# Antibody variants against a bacteriophage HNH endonuclease

The target is a bacteriophage HNH endonuclease: MPRKGTPKKTGPSQETRELVYERDGCRCARCGRHAGNGPMSIQHRRARGMGGTRQPNTNSPSNLILLCGDGVRGCHGHIEQNRAEARKAGYNIPQFVANPETIPVQYWDGRTYLLKDNGGKECLS

The starting antibody Fv, numbered sequentially along each chain, is: VH: QVQLVESGGGVVQPGRSLRLSCAASGFTLRPLIMHWVRQAPGKGLEWVAVIFLDGEDKYSVDSVKGRFTISRDNSKNTLFLQMNSLRAEDTAVYYCAKNVPLSFTLLIMDVWGQGTTVTVSS VL: QSVLTQPPSVSAAPGQKVTISCSGSSSIFEDNGVSWYQQLPGTAPKLLIYDDNERPSGIPDRFSGSKSGTSTTLGITGLQTGDEADYYCGTLDDSLRQGVFGGGTKLTVL

Folding the sequences together gives this model.
Amino acid sequence: MPRKGTPKKTGPSQETRELVYERDGCRCARCGRHAGNGPMSIQHRRARGMGGTRQPNTNSPSNLILLCGDGVRGCHGHIEQNRAEARKAGYNIPQFVANPETIPVQYWDGRTYLLKDNGGKECLS
Amino acid sequence: QVQLVESGGGVVQPGRSLRLSCAASGFTLRPLIMHWVRQAPGKGLEWVAVIFLDGEDKYSVDSVKGRFTISRDNSKNTLFLQMNSLRAEDTAVYYCAKNVPLSFTLLIMDVWGQGTTVTVSS
Amino acid sequence: QSVLTQPPSVSAAPGQKVTISCSGSSSIFEDNGVSWYQQLPGTAPKLLIYDDNERPSGIPDRFSGSKSGTSTTLGITGLQTGDEADYYCGTLDDSLRQGVFGGGTKLTVL
Repeated sequence: MPRKGTPKKTGPSQETRELVYERDGCRCARCGRHAGNGPMSIQHRRARGMGGTRQPNTNSPSNLILLCGDGVRGCHGHIEQNRAEARKAGYNIPQFVANPETIPVQYWDGRTYLLKDNGGKECLS
Repeated sequence: QVQLVESGGGVVQPGRSLRLSCAASGFTLRPLIMHWVRQAPGKGLEWVAVIFLDGEDKYSVDSVKGRFTISRDNSKNTLFLQMNSLRAEDTAVYYCAKNVPLSFTLLIMDVWGQGTTVTVSS
Repeated sequence: QSVLTQPPSVSAAPGQKVTISCSGSSSIFEDNGVSWYQQLPGTAPKLLIYDDNERPSGIPDRFSGSKSGTSTTLGITGLQTGDEADYYCGTLDDSLRQGVFGGGTKLTVL
């Protein structure tokens, strides 16, 4: 019985996930831990809205960062539990913000970047 | 010295327009989030508007939506507030302020101008 | 409904300690840090505290901030007559899509 009742995939495509890994050098954006040294996950900077409302850029590379762990462990779990810290570093974006490309994010190297929809990043100084 | 200087205030009749300017010196506006904040005579601070570094992401308090437009010209290192359809309740000192660099947290305004006064009266 | 509430005034003698409260919903304080501003008479506001408890360079450590649940507090120790000013808390209100300030607290040093 193929695909009857199969849940629709709502996360970023495999192509987009690969762009995010390449952009972030396979390292956690917060701590710099390399993917070879443990589990990694991709976080949405602006979470999906209440009621499942989709914005057109929810899965764009500008809204995605690579973090060690998962929603309960590692840096990913840490910033889920510490939302004000996440907001300060740009890992969490208010729901009303239309364009994640305009919101700076601090990386493990101590530098701050703008993340682009095309998968690039711009270092701000 | 990092400095913000507002100008363009004055006395106008209700329904008229004014354009406020905020000239920045000692730093470059482009990477910064910028704010307008106002203070009516004898009253507290009221946040008015914010503009992000791309100049397109901008937000304002509900009481001025559709009437006030925040903008920036990074080549001139200048922030603007276009104020249309002015009302008596818009009478205030208007401050521009810069957010701390490289942060999204609103209302971390580390440098403020001296303010420019707008008086709306018949 | 997220409104920041401050007492309208506080007073204390020179050398004493005072606290100024800023109350709001837990949701407003969970997502965003709080800033505190001093406005001396006739001047523009000045940043005293950001991210709940951080001091910018040049702010003496007798100014402090803390946050707990539905409330934040500015503490001032060793009061001086030059501390007479209006004090404002401020933060982002995600639900209103706006920056918000408390109503302000007038500090009198007697």

All structures and binding outcomes here are computational predictions, and none comes from an experiment.

## Light-chain loops at target Arg83 and Arg87

The variant combining light Glu30Gln and Asp31Trp shows essentially unchanged predicted binding. Both original carboxylates form salt bridges with target Arg83. After the edits, Gln30 hydrogen-bonds to that arginine, while Trp31 lies against target Arg83, Arg87 and Asn92. The new packing may offset the lost charge pairing. The starting design remains the reference, meaning the best design so far, from which each variant is made and against which it is judged.

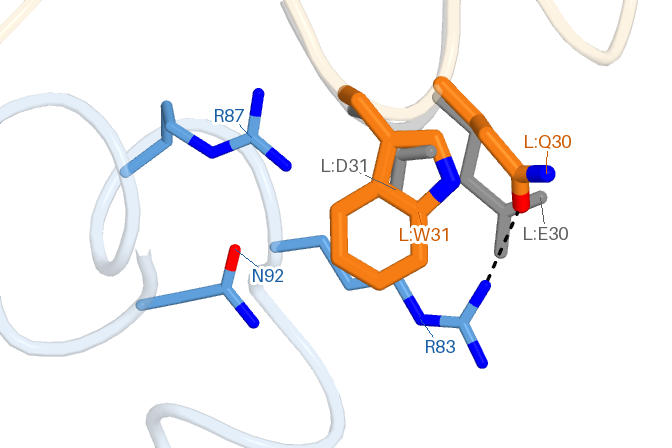
Light Glu30Gln and Asp31Trp, with old side chains in gray, new ones in orange, and target Arg83, Arg87 and Asn92 in blue. The close-ups each come from a single predicted structure, whose polar contacts are dashed; a bond that most other predictions lack is treated as absent in the text.

Per the model, light Glu30Asp probably leaves recognition of the target intact. The shorter side chain gives up packing against target Arg83 but keeps the salt bridge, and its backbone hydrogen-bonds to that of target Ala84. Either acid seems to serve, and the reference keeps Glu30.

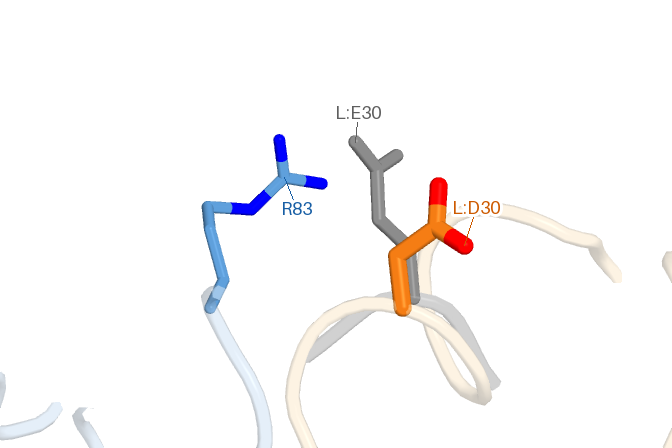
Light Glu30Asp beside target Arg83.

The way I see it, light Asp94Tyr is a large loss for predicted binding. Asp94, in CDR-L3, forms a salt bridge with target Arg87, which a bulky, neutral tyrosine cannot replace. The model cannot place the tyrosine reliably, so blaming the lost charge pair is an inference. Asp94 stays.

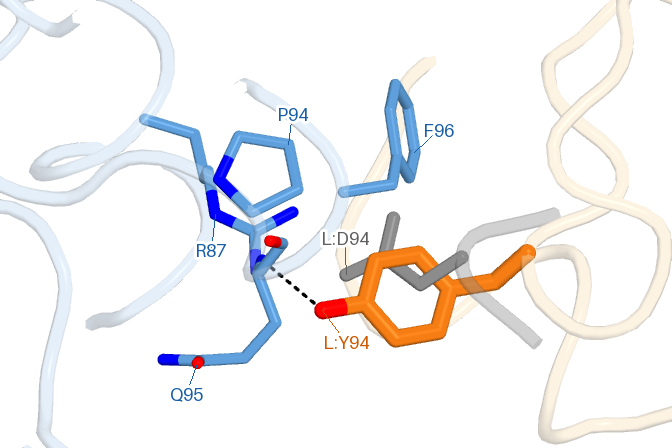
Light Asp94Tyr with target Arg87, Pro94, Gln95 and Phe96.

## CDR-H3 and CDR-H2 around target Ile103

The heavy Phe104Ile variant shows about the same computed binding as the reference. The phenylalanine, in CDR-H3, rests against target Arg87, Pro94, Val97 and Ile103, whereas isoleucine only grazes Ile103. Shedding that much contact without penalty suggests that the ring contributes little on balance. The edit is not kept.

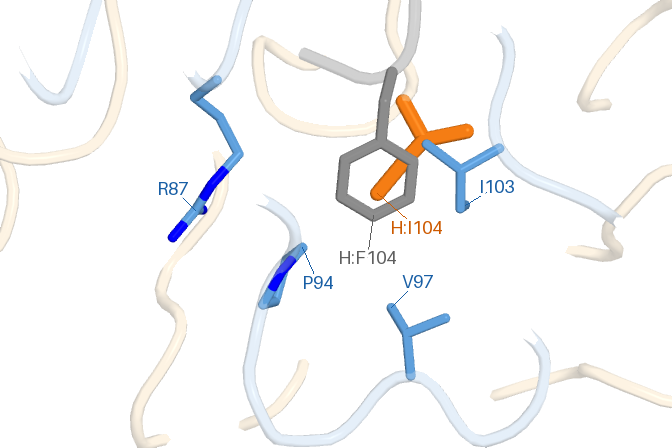
Heavy Phe104Ile with target Arg87, Pro94, Val97 and Ile103.

Per the model, heavy Phe104Pro probably enhances recognition of the target. Proline meets a different patch from phenylalanine, made of target Lys88, Ala89, Gly90 and Pro104.

Other contacts shift too. Heavy Leu32 reaches target Pro104, heavy Leu106 reaches target Phe96, and heavy Asp57 hydrogen-bonds to the backbone of target Ala98. Meanwhile heavy Arg30 loses its salt bridge to target Glu122, and heavy Leu53 leaves target Leu114. A compact residue that restricts the backbone may let the loop, and the antibody around it, settle more favorably. This variant becomes the reference.

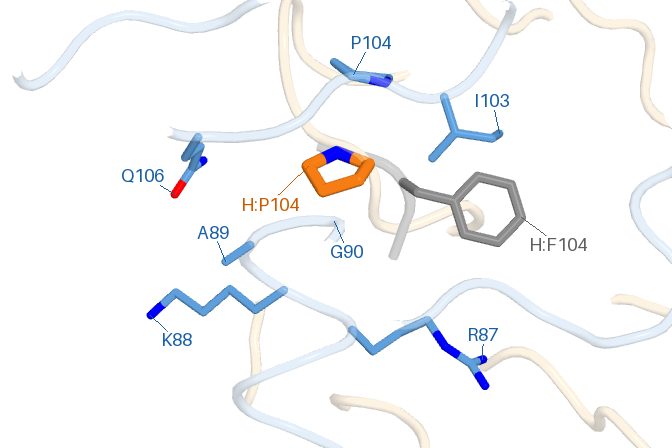
Heavy Phe104Pro with target Arg87, Lys88, Ala89, Gly90, Ile103 and Pro104.

As I read the prediction, heavy Phe52Arg with heavy Pro104Ala is a non-event for binding. Phe52 contacts target Thr102 and Ile103, and arginine retains Ile103, plausibly through its long aliphatic stem. Alanine keeps contact with target Pro104 but lets go of Lys88, Ala89 and Gly90. The pair is tolerated, though the separate effects are unknown, and neither edit is carried forward.

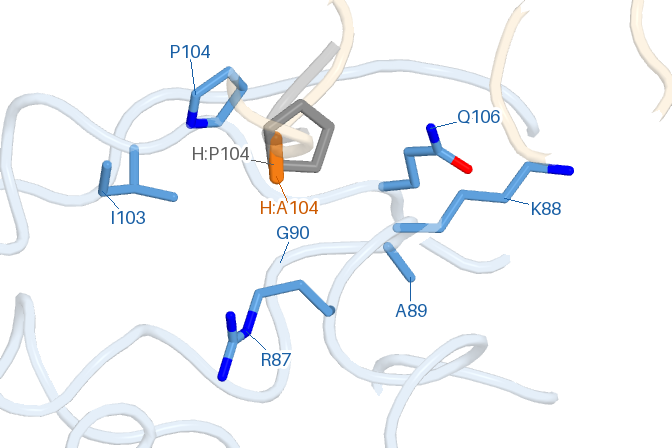
Heavy Pro104Ala with target Lys88, Ala89, Gly90, Pro104 and nearby residues.

## Target Phe96 to Thr102, and the Leu124 patch

The light Arg97Leu variant shows reduced predicted binding. Both side chains lie against target Phe96, so the contacts do not explain the difference. Arginine can engage an aromatic ring in ways leucine cannot, but that is only a possibility here. The reference keeps Arg97.

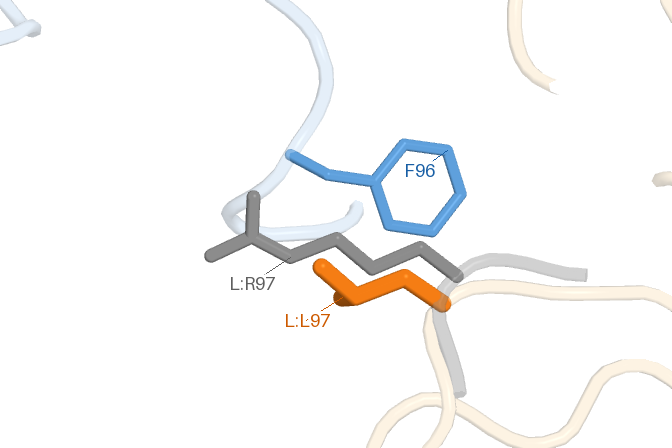
Light Arg97Leu beside target Phe96.

Per the model, heavy Asp57Ser with heavy Leu102Ile probably leaves recognition as it is. Asp57 touches target Ala98 and hydrogen-bonds to the backbone of Ala98 and Asn99, while the shorter serine hardly reaches Asn99. Isoleucine covers target Thr112 and Leu124 just as leucine does. Heavy Leu32 and Leu106 also lose their respective contacts with target Pro104 and Phe96. The contacts do not reveal why these losses cost so little, and neither edit is kept.

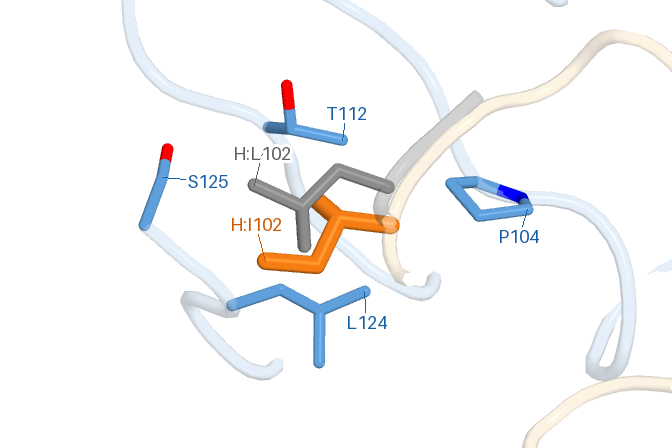
Heavy Leu102Ile with target Pro104, Thr112, Leu124 and Ser125.

The way I see it, heavy Asp57Gln with light Arg97Glu is a gain for predicted binding. Gln57 preserves the hydrogen bonds to the backbone of target Ala98 and Asn99, fits against both residues, and adds a hydrogen bond to target Thr102. Its longer side chain ends in an amide that can both donate and accept, which may suit this polar stretch. Light Glu97 sits against target Phe96, as arginine does.

Elsewhere, heavy Leu53 gains contact with target Thr102, heavy Asp54 loses a hydrogen bond to target Asn99, and heavy Leu32 and Leu106 part from target Pro104 and Phe96. Glutamine offers the more visible explanation, but neither edit is tested alone. Both enter the reference.

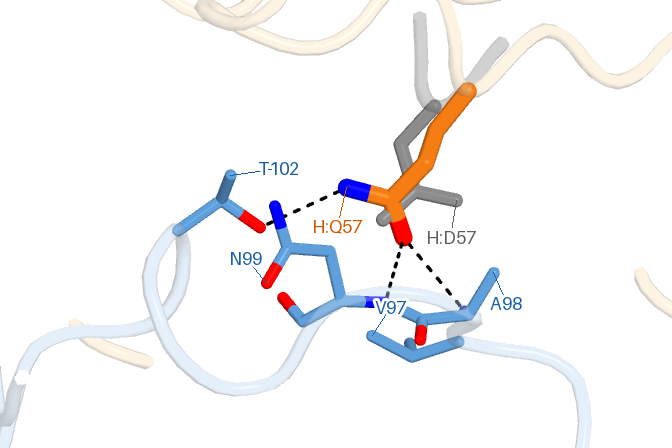
Heavy Asp57Gln with target Val97, Ala98, Asn99 and Thr102.

## CDR-L1 and the target helix

The light Asp31Tyr variant shows improved computed binding. Aspartate's salt bridge to target Arg83 gives way to a ring lying against target Arg83, Arg87 and Asn92, and light Glu30 picks up a salt bridge to Arg83. Tryptophan meets the same residues in the earlier variant without a gain, but there Glu30 is neutralized as well. One reading is that an aromatic ring helps when a neighboring acid still pairs with the arginine, though tyrosine may simply fit better. Tyr31 joins the reference.

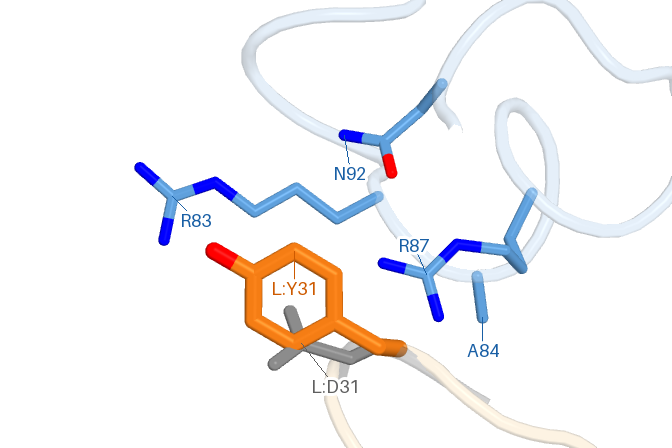
Light Asp31Tyr with target Arg83, Ala84, Arg87 and Asn92.

## Hydrophobic contacts of the heavy chain

Per the model, heavy Leu102Thr probably leaves recognition intact. Leucine contacts target Leu124, whereas threonine rests on target Thr112 and makes a backbone hydrogen bond to it. Heavy Leu106 loses contact with target Pro94. The exchange appears roughly even, and the reference keeps Leu102.

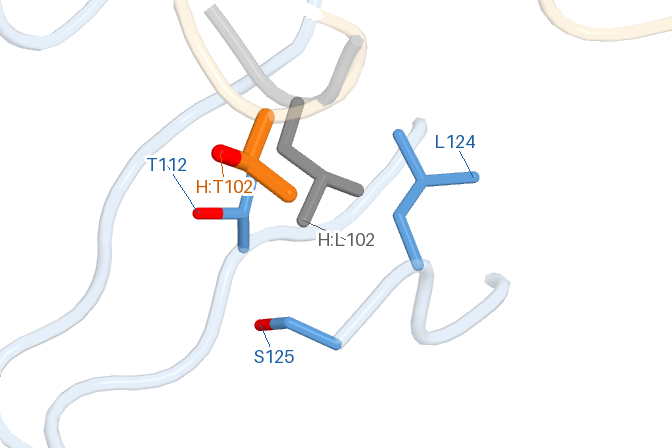
Heavy Leu102Thr with target Thr112, Leu124 and Ser125.

To my eye, heavy Phe52Ser is a large loss for modelled binding. In this reference the ring covers target Val97 and Ile103. Serine makes no lasting contact with the target, and heavy Asp54 also comes away from target Thr102. Since arginine is tolerated here alongside heavy Pro104Ala, the need may be for enough bulk to reach target Ile103, aromatic or otherwise. Phe52 stays.

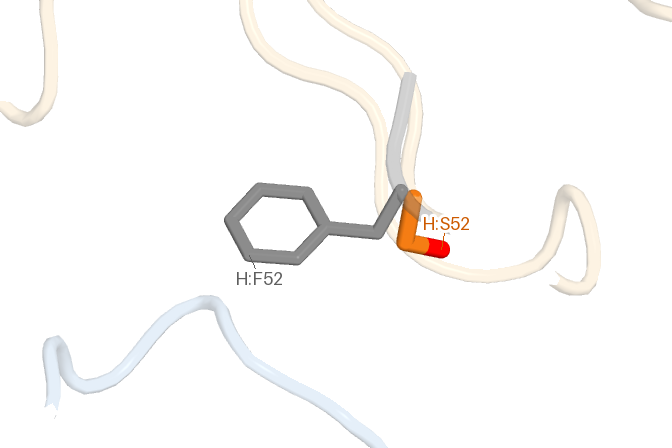
Heavy Phe52Ser, with the old binder overlaid on the new pose and no target residue near enough to draw.

## The light chain at target Lys88 and Phe96

The variant pairing light Gly33Ala with light Glu97Arg shows improved predicted binding. Glycine has no stable target contact, and alanine only brushes target Lys88. Position 97 returns to arginine and still lies against target Phe96.

More changes occur elsewhere: light Asp52 forms a salt bridge with target Lys88, heavy Leu32 regains target Pro104, and heavy Leu102 regains target Thr112. Heavy Phe52 and Leu53 lose contact with target Val97 and Thr102, respectively. Alanine may stiffen its loop, and arginine may suit the aromatic ring better than glutamate does, but the credit cannot be divided. Both edits pass into the reference.

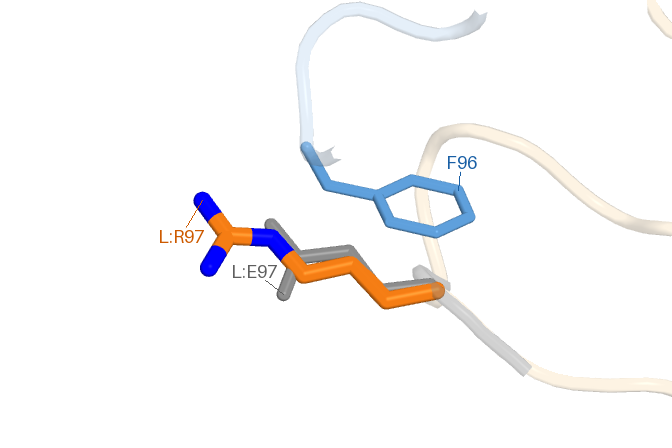
Light Glu97Arg beside target Phe96.

## The heavy chain along target Thr102 to Pro104

Per the model, heavy Asp54Tyr probably impairs recognition of the target. Either residue contacts target Thr102. With tyrosine, light Ala33 and Leu92 gain packing against target Lys88 and Pro94, while heavy Gln57 and Leu106 lose packing against target Ala98 and Phe96. The larger ring finds no new partner and may nudge the interface into a poorer fit. Asp54 stays.

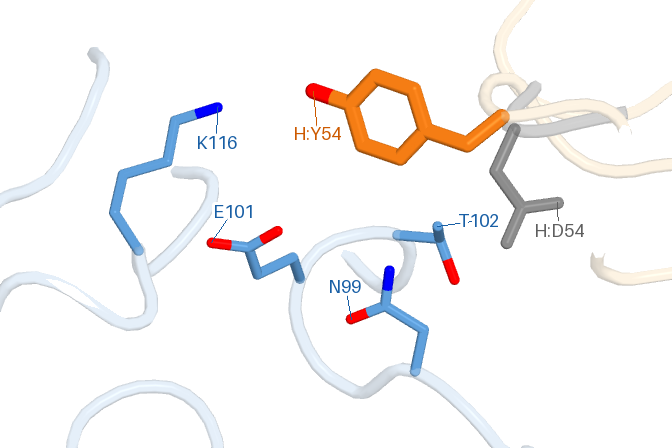
Heavy Asp54Tyr with target Asn99, Glu101, Thr102 and Lys116.

The way I see it, heavy Pro104Asp is a large loss for predicted binding. Proline nestles against target Lys88, Ala89, Gly90, Pro104 and Gln106, and aspartate retains only target Pro104. Heavy Leu32, Leu102 and Leu106 lose target Pro104, Thr112 and Pro94, respectively. A new salt bridge from light Asp51 to target Lys88 and contact between heavy Leu53 and target Thr102 do not compensate.

Alanine has similarly sparse contacts here yet is tolerated alongside heavy Phe52Arg. The likelier cost is therefore placing a charge against a largely nonpolar patch. The reference keeps proline.

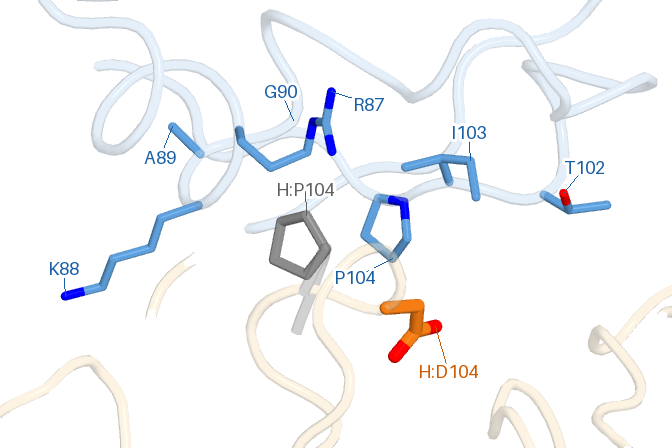
Heavy Pro104Asp with target Arg87, Lys88, Ala89, Gly90, Thr102, Ile103 and Pro104.

## The whole interface

The best design carries heavy Asp57Gln and Phe104Pro with light Asp31Tyr and Gly33Ala, while light position 97 is back at its starting arginine. It is predicted to bind far better than the start, and its interface is modelled with confidence.

Its sequence is: VH: QVQLVESGGGVVQPGRSLRLSCAASGFTLRPLIMHWVRQAPGKGLEWVAVIFLDGEQKYSVDSVKGRFTISRDNSKNTLFLQMNSLRAEDTAVYYCAKNVPLSPTLLIMDVWGQGTTVTVSS VL: QSVLTQPPSVSAAPGQKVTISCSGSSSIFEYNAVSWYQQLPGTAPKLLIYDDNERPSGIPDRFSGSKSGTSTTLGITGLQTGDEADYYCGTLDDSLRQGVFGGGTKLTVL

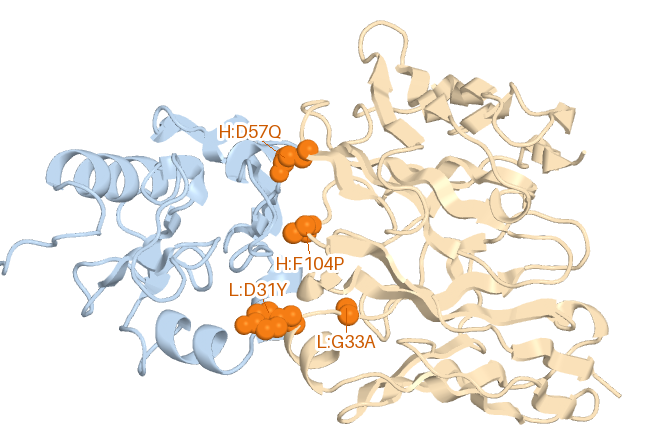
The final complex, with the target in pale blue, the binder in pale orange, and side chains that differ from the start as orange spheres.

Along the target's basic helix, the predictions favor light-chain acids: Glu30 facing target Arg83, Asp94 facing Arg87, and Asp52 facing Lys88. They also favor tyrosine at light 31, packed against the arginines. Target Phe96 is surrounded by heavy Tyr59 and Leu106 and light Leu92 and Arg97, with arginine preferred over leucine at light 97.

On the heavy chain, they favor a compact, uncharged residue at 104, with proline the best supported, and a side chain at 52 large enough to reach target Ile103. A hydrogen-bonding glutamine at heavy 57 and alanine at light 33 each belong to a favorable pair of edits, while heavy 102 appears permissive.

The changes most disfavored by the predictions are aspartate at heavy 104, serine at heavy 52 and tyrosine at light 94, followed by tyrosine at heavy 54 and leucine at light 97.